# Designing a minibinder against arginine decarboxylase

Our target is an archaeal arginine decarboxylase.

Target sequence: MYYFGDHHFLPKKFFATSGKGEDPISTLNAFDLALRNAGIEQLNLVPVSSILPKDAEEVEYVRIAPGTIVFVVMARQDGYGDEEISAGIAWGYANGKDEEYGFVVEDHGYKSYEDCKETLKRKIERMAEIRNMELAYVKYRIETLKVRRNMFGSVVSAVVFLPPE

Starting binder: MDLYQDLKETSDLDVEKIVVSVEYDEEENTLTVQVYNGVKAKDQYKAFQGATLALFDKYGINEFNFVLINSDGKVLVADNIERIR

Structure prediction before any mutation:
Amino acid sequence: MYYFGDHHFLPKKFFATSGKGEDPISTLNAFDLALRNAGIEQLNLVPVSSILPKDAEEVEYVRIAPGTIVFVVMARQDGYGDEEISAGIAWGYANGKDEEYGFVVEDHGYKSYEDCKETLKRKIERMAEIRNMELAYVKYRIETLKVRRNMFGSVVSAVVFLPPE
Amino acid sequence: MDLYQDLKETSDLDVEKIVVSVEYDEEENTLTVQVYNGVKAKDQYKAFQGATLALFDKYGINEFNFVLINSDGKVLVADNIERIR
Repeated sequence: MYYFGDHHFLPKKFFATSGKGEDPISTLNAFDLALRNAGIEQLNLVPVSSILPKDAEEVEYVRIAPGTIVFVVMARQDGYGDEEISAGIAWGYANGKDEEYGFVVEDHGYKSYEDCKETLKRKIERMAEIRNMELAYVKYRIETLKVRRNMFGSVVSAVVFLPPE
Repeated sequence: MDLYQDLKETSDLDVEKIVVSVEYDEEENTLTVQVYNGVKAKDQYKAFQGATLALFDKYGINEFNFVLINSDGKVLVADNIERIR
């Protein structure tokens, strides 16, 4: 199948990452620590929707140069003392009659790992169902935290598309 | 269960040059694939995919944790995987 445009904006590689942070001062500081533990605190993150290119390959984490503008699908959940928080992503490739590509979905909330995973599964399965596409398997990256008393907390999970080499 | 041998028999990879070990830990429900340092990302992905398919198709294990490590034991990728179809 031929498509209009075969441009620099079609990602070839991505990695999945996650992190959590707690801070006594503010939610902002907890979130910054979560990004640091995920290795993406140095980036200008631009959210994109939920489509995974057919040929995008999952790779290991790489440290991207500070200030780089990077496209992500990211889940974030902040919380405060004694709250259980989760942020997760799920992704997978699908096959349809005329097209093949994948999905990346996010979920977050005041919920357990298992509840987040179940919601992610329902979301990604529904995306495939609506398109009459087959999804053979799904991968998950989910970060969960029971925030310590008197602390701000934050959890993040992301699919990070690599810039062109 | 001999996932290393399964991978050698089913993939087009030169497994002896790429893969150090492939192990599934039933108690932790974890598949660990260890690769040599300097293996290209494409070959790391093929090794991981081949081992995953062996668990799905030969051993009927449809949900598990996956860990890719290098020769030094550094974790490169860690995901949870679930078969849908």

Nothing here is measured: every structure and binding effect is a computational prediction.

## The fourth strand and its surroundings

We begin with p.Ala78Phe/p.Asp79Leu/p.Glu82Gln, which leaves the binder's predicted hold about as it was. Originally, these fourth-strand residues meet the target's Arg141, Trp91, Lys139 and Lys121, among others. The mutant sits differently, with its Leu79 against target Phe71, so it says little about the original site. The start remains our working design.

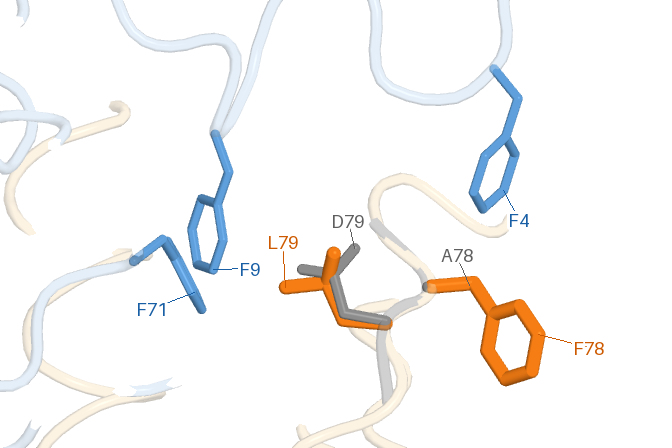
Here are p.Asp79Leu and p.Ala78Phe, with the old binder overlaid on the new pose: old side chains gray, new ones orange, and target Phe4, Phe9 and Phe71 blue. The close-ups each come from a single predicted structure, whose polar contacts are dashed; the text counts only contacts that most of the models share.

Following p.Ile84Gln, the binder is predicted to bind far more weakly. Its Ile84, in the tail beyond that strand, nestles against target residues Leu135 to Val138 and shares a backbone hydrogen bond with Ala136. With glutamine, no reliable placement emerges, suggesting that this patch prefers a hydrophobic partner.

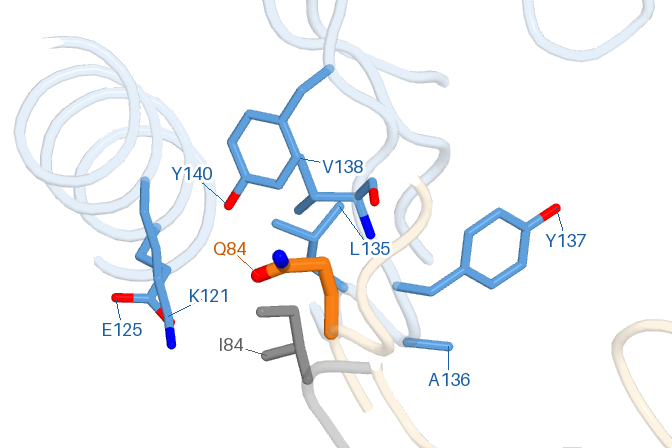
We see p.Ile84Gln on the earlier pose, beside target Leu135 to Val138.

Next, p.Gln49Thr/p.Leu76Met/p.Arg85Tyr is compared with the working design, and its computed binding is much worse. Binder Gln49 originally grazes target Tyr137, Leu76 rests on target Glu60, and Arg85 meets target Glu134 and Ala136. The mutant's position is uncertain, and we cannot single out a culprit.

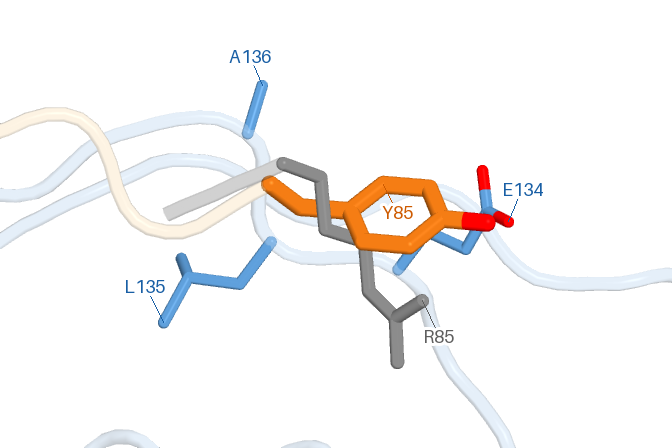
This overlay on the earlier pose shows p.Arg85Tyr near target Glu134, Leu135 and Ala136.

Given p.Asn65Asp, we expect essentially unaltered binding. Neither side chain at this third-strand position keeps in touch with the target, and we retain asparagine.

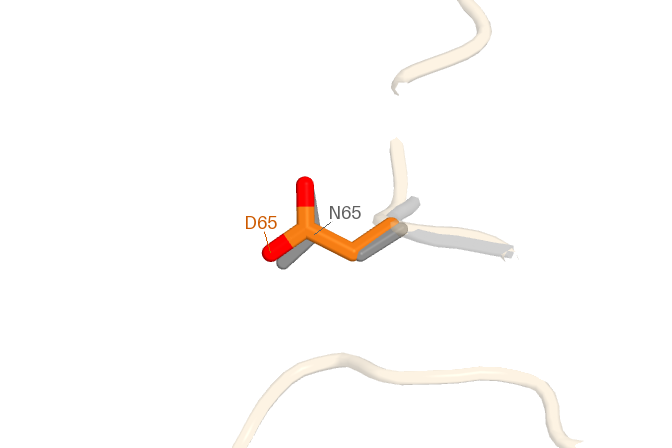
Here is p.Asn65Asp, with no target residue near enough to draw.

For p.Ala41Arg/p.Tyr45Leu/p.Glu82Asp, predicted affinity is far lower. Ala41 and Tyr45, in the binder's second helix, only brush the target, whereas Glu82 forms a salt bridge with target Lys121 and a hydrogen bond with Tyr140. The mutant finds no dependable fit. The shorter aspartate may fall short of those partners, though the helix replacements could also be responsible.

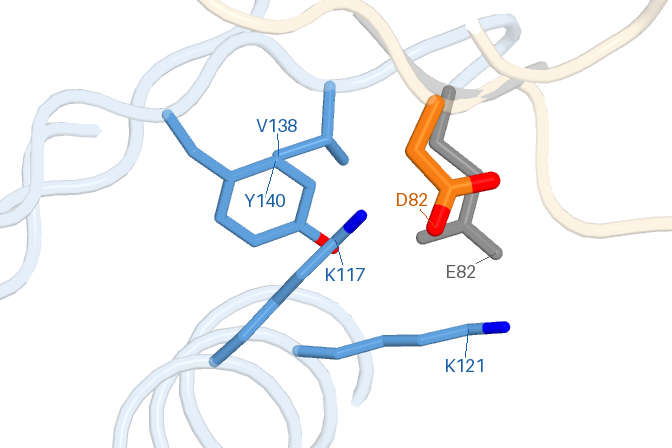
On the earlier pose, p.Glu82Asp appears with target Lys117, Lys121 and Tyr140.

The replacement p.Ile84Lys leaves the modelled hold much looser. Isoleucine's packing against the target strand gives way to an uncertain arrangement. Like glutamine, charged lysine seems a poor substitute for a branched hydrocarbon.

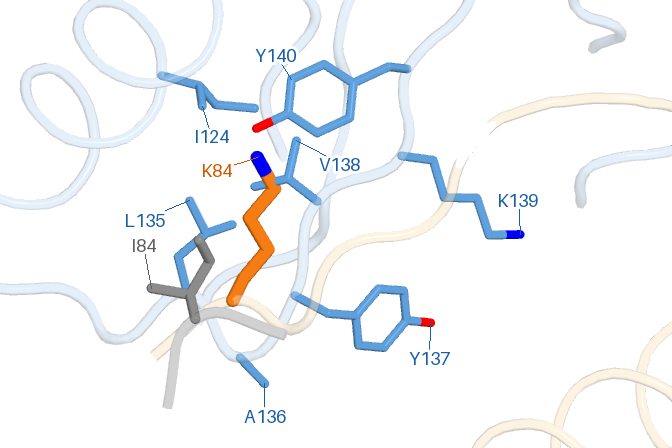
We see p.Ile84Lys on the earlier pose, near target Ile124 and Leu135 to Tyr140.

## Around the target's Lys139

Following p.Asp79Glu, the binder is predicted to bind more strongly. Its Asp79 already lies against target Trp91 and Lys139. Glutamate keeps both contacts and adds a salt bridge to Lys139, probably because one extra methylene improves its reach. Although the like charge of target Glu58 remains nearby, this becomes our working design.

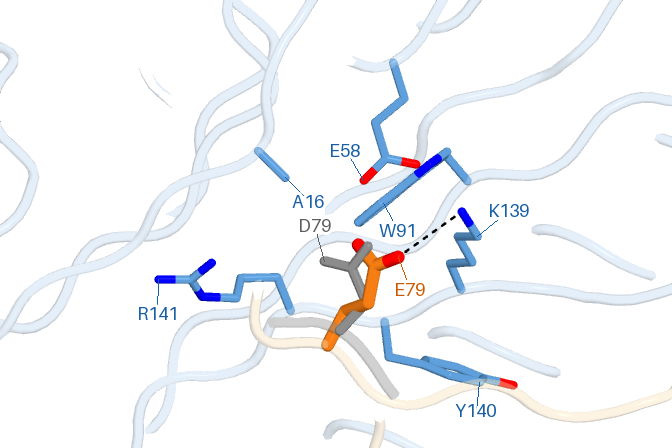
Here p.Asp79Glu sits among target Glu58, Trp91, Lys139 and Arg141.

We compare p.Phe48Gln with that design, and its computed binding is better. On the binder's second helix, a ring leaning on target Lys139 becomes an amide that hydrogen bonds to it, plausibly a better match for a charged amino group. Binder Lys42 also gains a backbone hydrogen bond to target Glu57. We carry Gln48 forward.

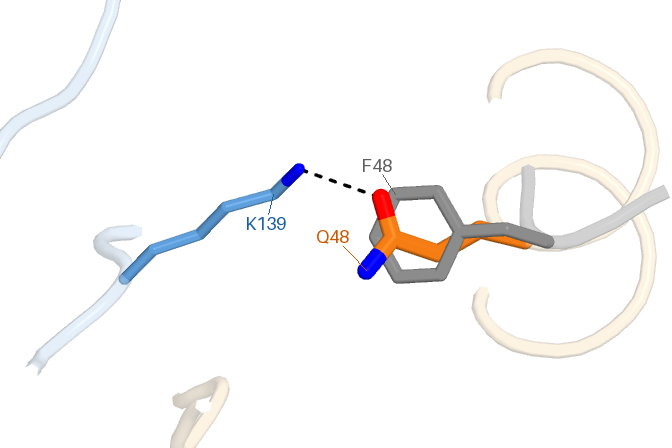
This is p.Phe48Gln beside target Lys139.

Given p.Gln44Leu/p.Gln48Phe/p.Glu79Asn, we expect greatly diminished binding. Binder position 44 loses its hydrogen bond to target Glu60, while target Lys139 loses both its hydrogen bond and its salt bridge. The binder's Asn79 finds hydrogen bonds to target Glu58 and Arg141, but these apparently cannot compensate.

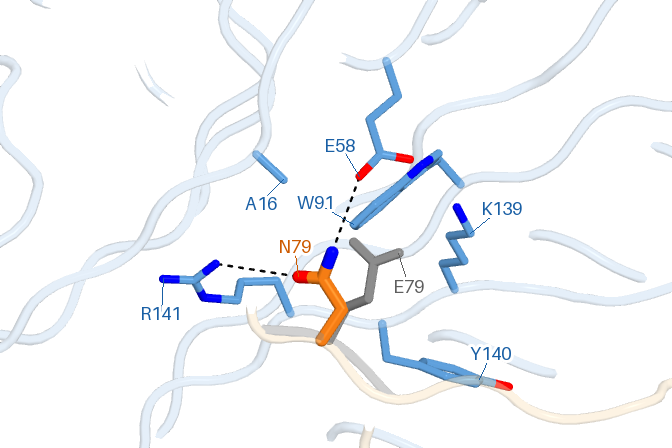
Here p.Glu79Asn is drawn with target Glu58, Trp91, Lys139 and Arg141.

For p.Glu79Asn alone, predicted affinity is lower than the working design's. Neutral asparagine still touches target Lys139 but cannot form the salt bridge. The drop is smaller than the triple mutant's, suggesting that the helix replacements add to the damage there. We keep Glu79.

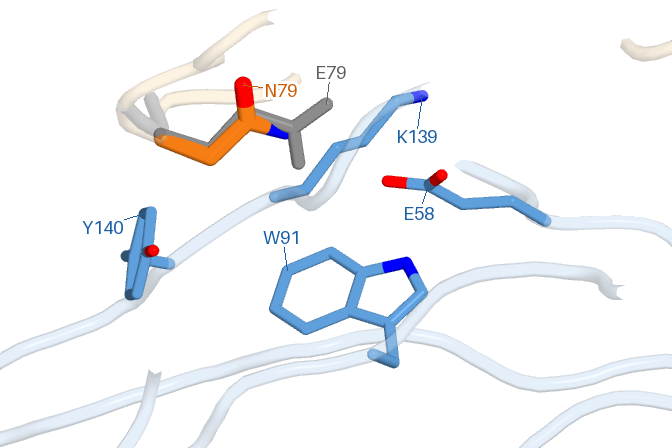
We see p.Glu79Asn near target Glu58, Trp91, Lys139 and Tyr140.

## Facing the target's Lys121

The combination p.Ala41Val/p.Glu82Lys/p.Arg83Leu leaves the predicted hold far looser. Beforehand, binder Ala41 rests on target Val59, Glu82 pairs with target Lys121, and Arg83 only skims the surface. Afterwards, the binder cannot be placed with confidence. The charge reversal is a natural suspect, but three things change together.

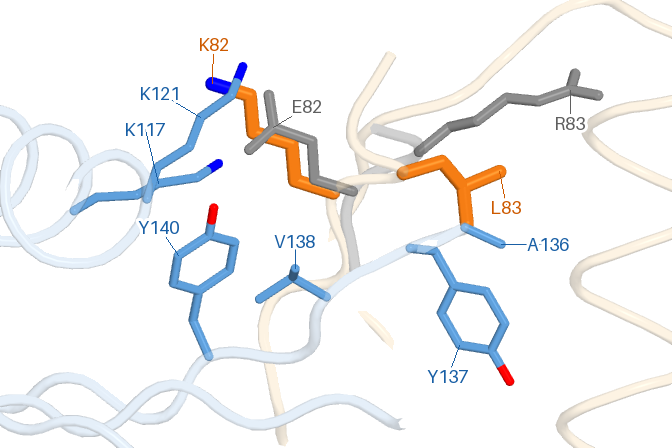
The earlier pose carries p.Glu82Lys/p.Arg83Leu beside target Lys121, Ala136 and Tyr137.

Following p.Glu82Lys by itself, modelled binding is again far weaker, so this replacement suffices to do the harm. No convincing pose appears. An acid paired with target Lys121 becomes a positive charge, which that lysine and nearby Lys117 would presumably repel.

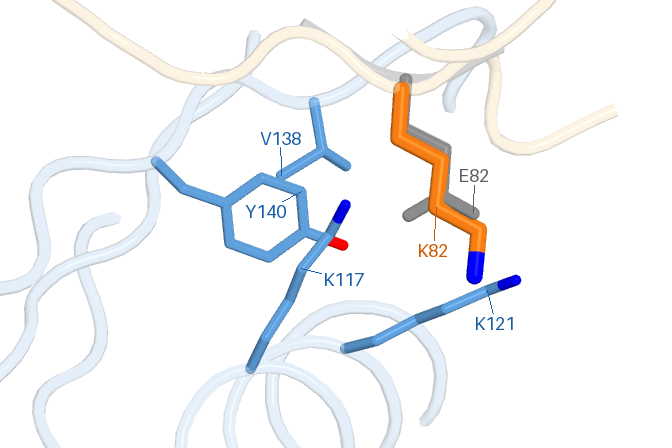
On the earlier pose, p.Glu82Lys faces target Lys117, Lys121 and Tyr140.

## The second helix and the strand pairing

We weigh p.Ala41Ser/p.Ala54Ile/p.Asn62Gln against the working design, and its predicted binding is better. Binder Ser41 stays against target Val59 and adds a hydrogen bond to the backbone of Glu60. Binder Tyr45 now settles against target Glu58 and Val59, hydrogen bonding to the former.

In exchange, the binder loses the Lys42 bond, the Leu76 contact and Glu79's packing on target Lys139, although that salt bridge survives. Neither Ile54 nor Gln62 steadily touches the target, so serine is the likeliest contributor, but it is never tested alone. All three go forward.

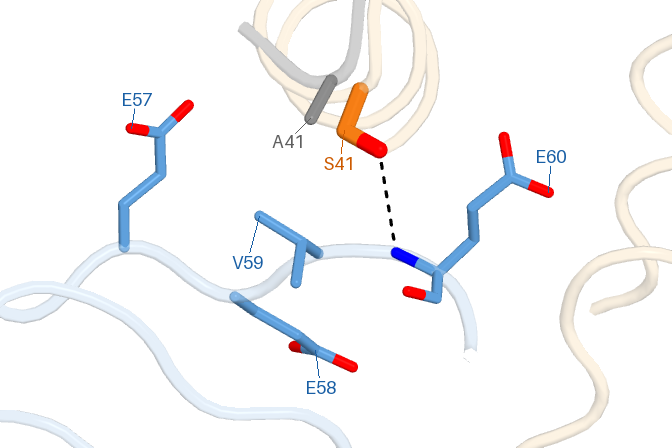
Here p.Ala41Ser lies along target Glu57 to Glu60.

Given p.Tyr45Phe/p.Glu79Asp/p.Ile84Val, we expect diminished binding. Phenylalanine lacks the hydroxyl for bonding to target Glu58, aspartate pairs with target Arg141 instead of Lys139, and the smaller valine no longer reaches target Lys121 or Val138. Binder Glu82 and Arg85 also lose hydrogen bonds. Any of these losses may matter.

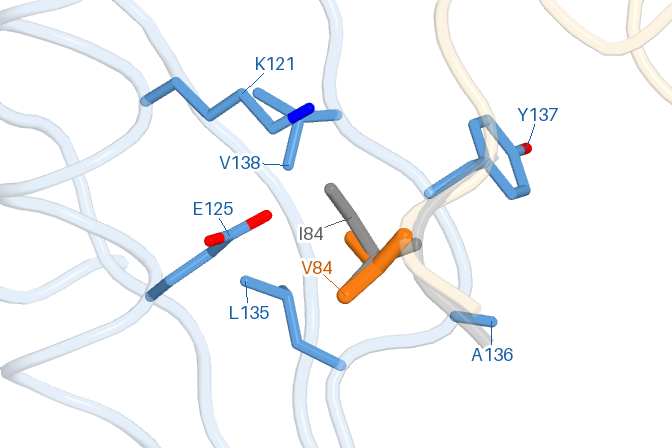
We see p.Ile84Val among target Lys121, Glu125 and Leu135 to Val138.

For p.Phe56Leu/p.Ala78Glu/p.Glu82Leu, computed affinity is far lower. In the working design, Phe56 lies against target Tyr137, Ala78 makes a backbone hydrogen bond to target Arg141, and Glu82 bridges to target Lys121. The mutant has no trustworthy placement. Losing that acid is a plausible cause, though the other replacements may contribute.

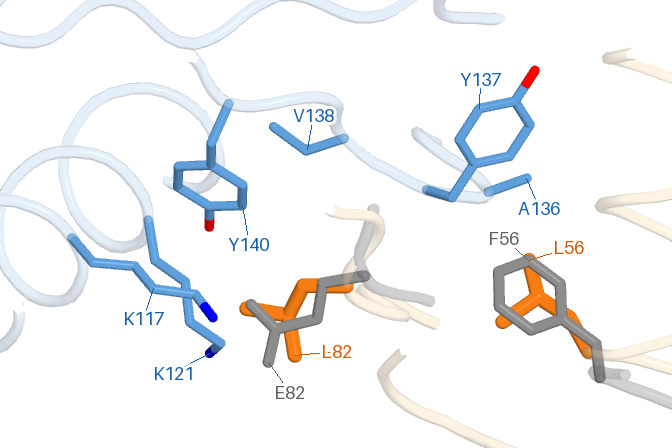
The earlier pose shows p.Phe56Leu/p.Glu82Leu near target Lys121, Tyr137 and Tyr140.

## What this target wants

Our best design carries p.Ala41Ser/p.Phe48Gln/p.Ala54Ile/p.Asn62Gln/p.Asp79Glu and is predicted to bind far better than the start.

Final sequence: MDLYQDLKETSDLDVEKIVVSVEYDEEENTLTVQVYNGVKSKDQYKAQQGATLILFDKYGIQEFNFVLINSDGKVLVAENIERIR

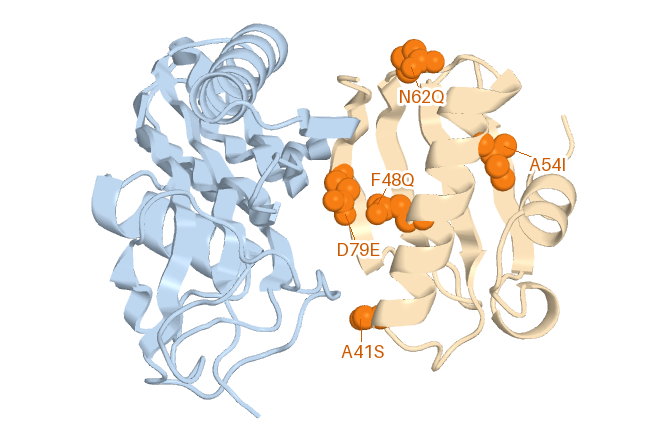
The whole complex shows the target in pale blue and the binder in pale orange, with changed side chains as orange spheres.

The predictions favor a binder whose Asn80, Glu82, Ile84 and Arg85 pair backbone to backbone with the target strand from Ala136 to Tyr140. Along that stretch, they favor glutamate at binder position 79 for target Lys139, glutamate at 82 for target Lys121, and hydrophobic isoleucine at 84.

On the binder's helix, they favor hydrogen bonding: Gln48 for target Lys139 and, less certainly, Ser41, Gln44 and Tyr45 for the target's acidic loop around Val59. They argue against glutamine or lysine at binder position 84, a positive charge at 82, and a shorter side chain at 79.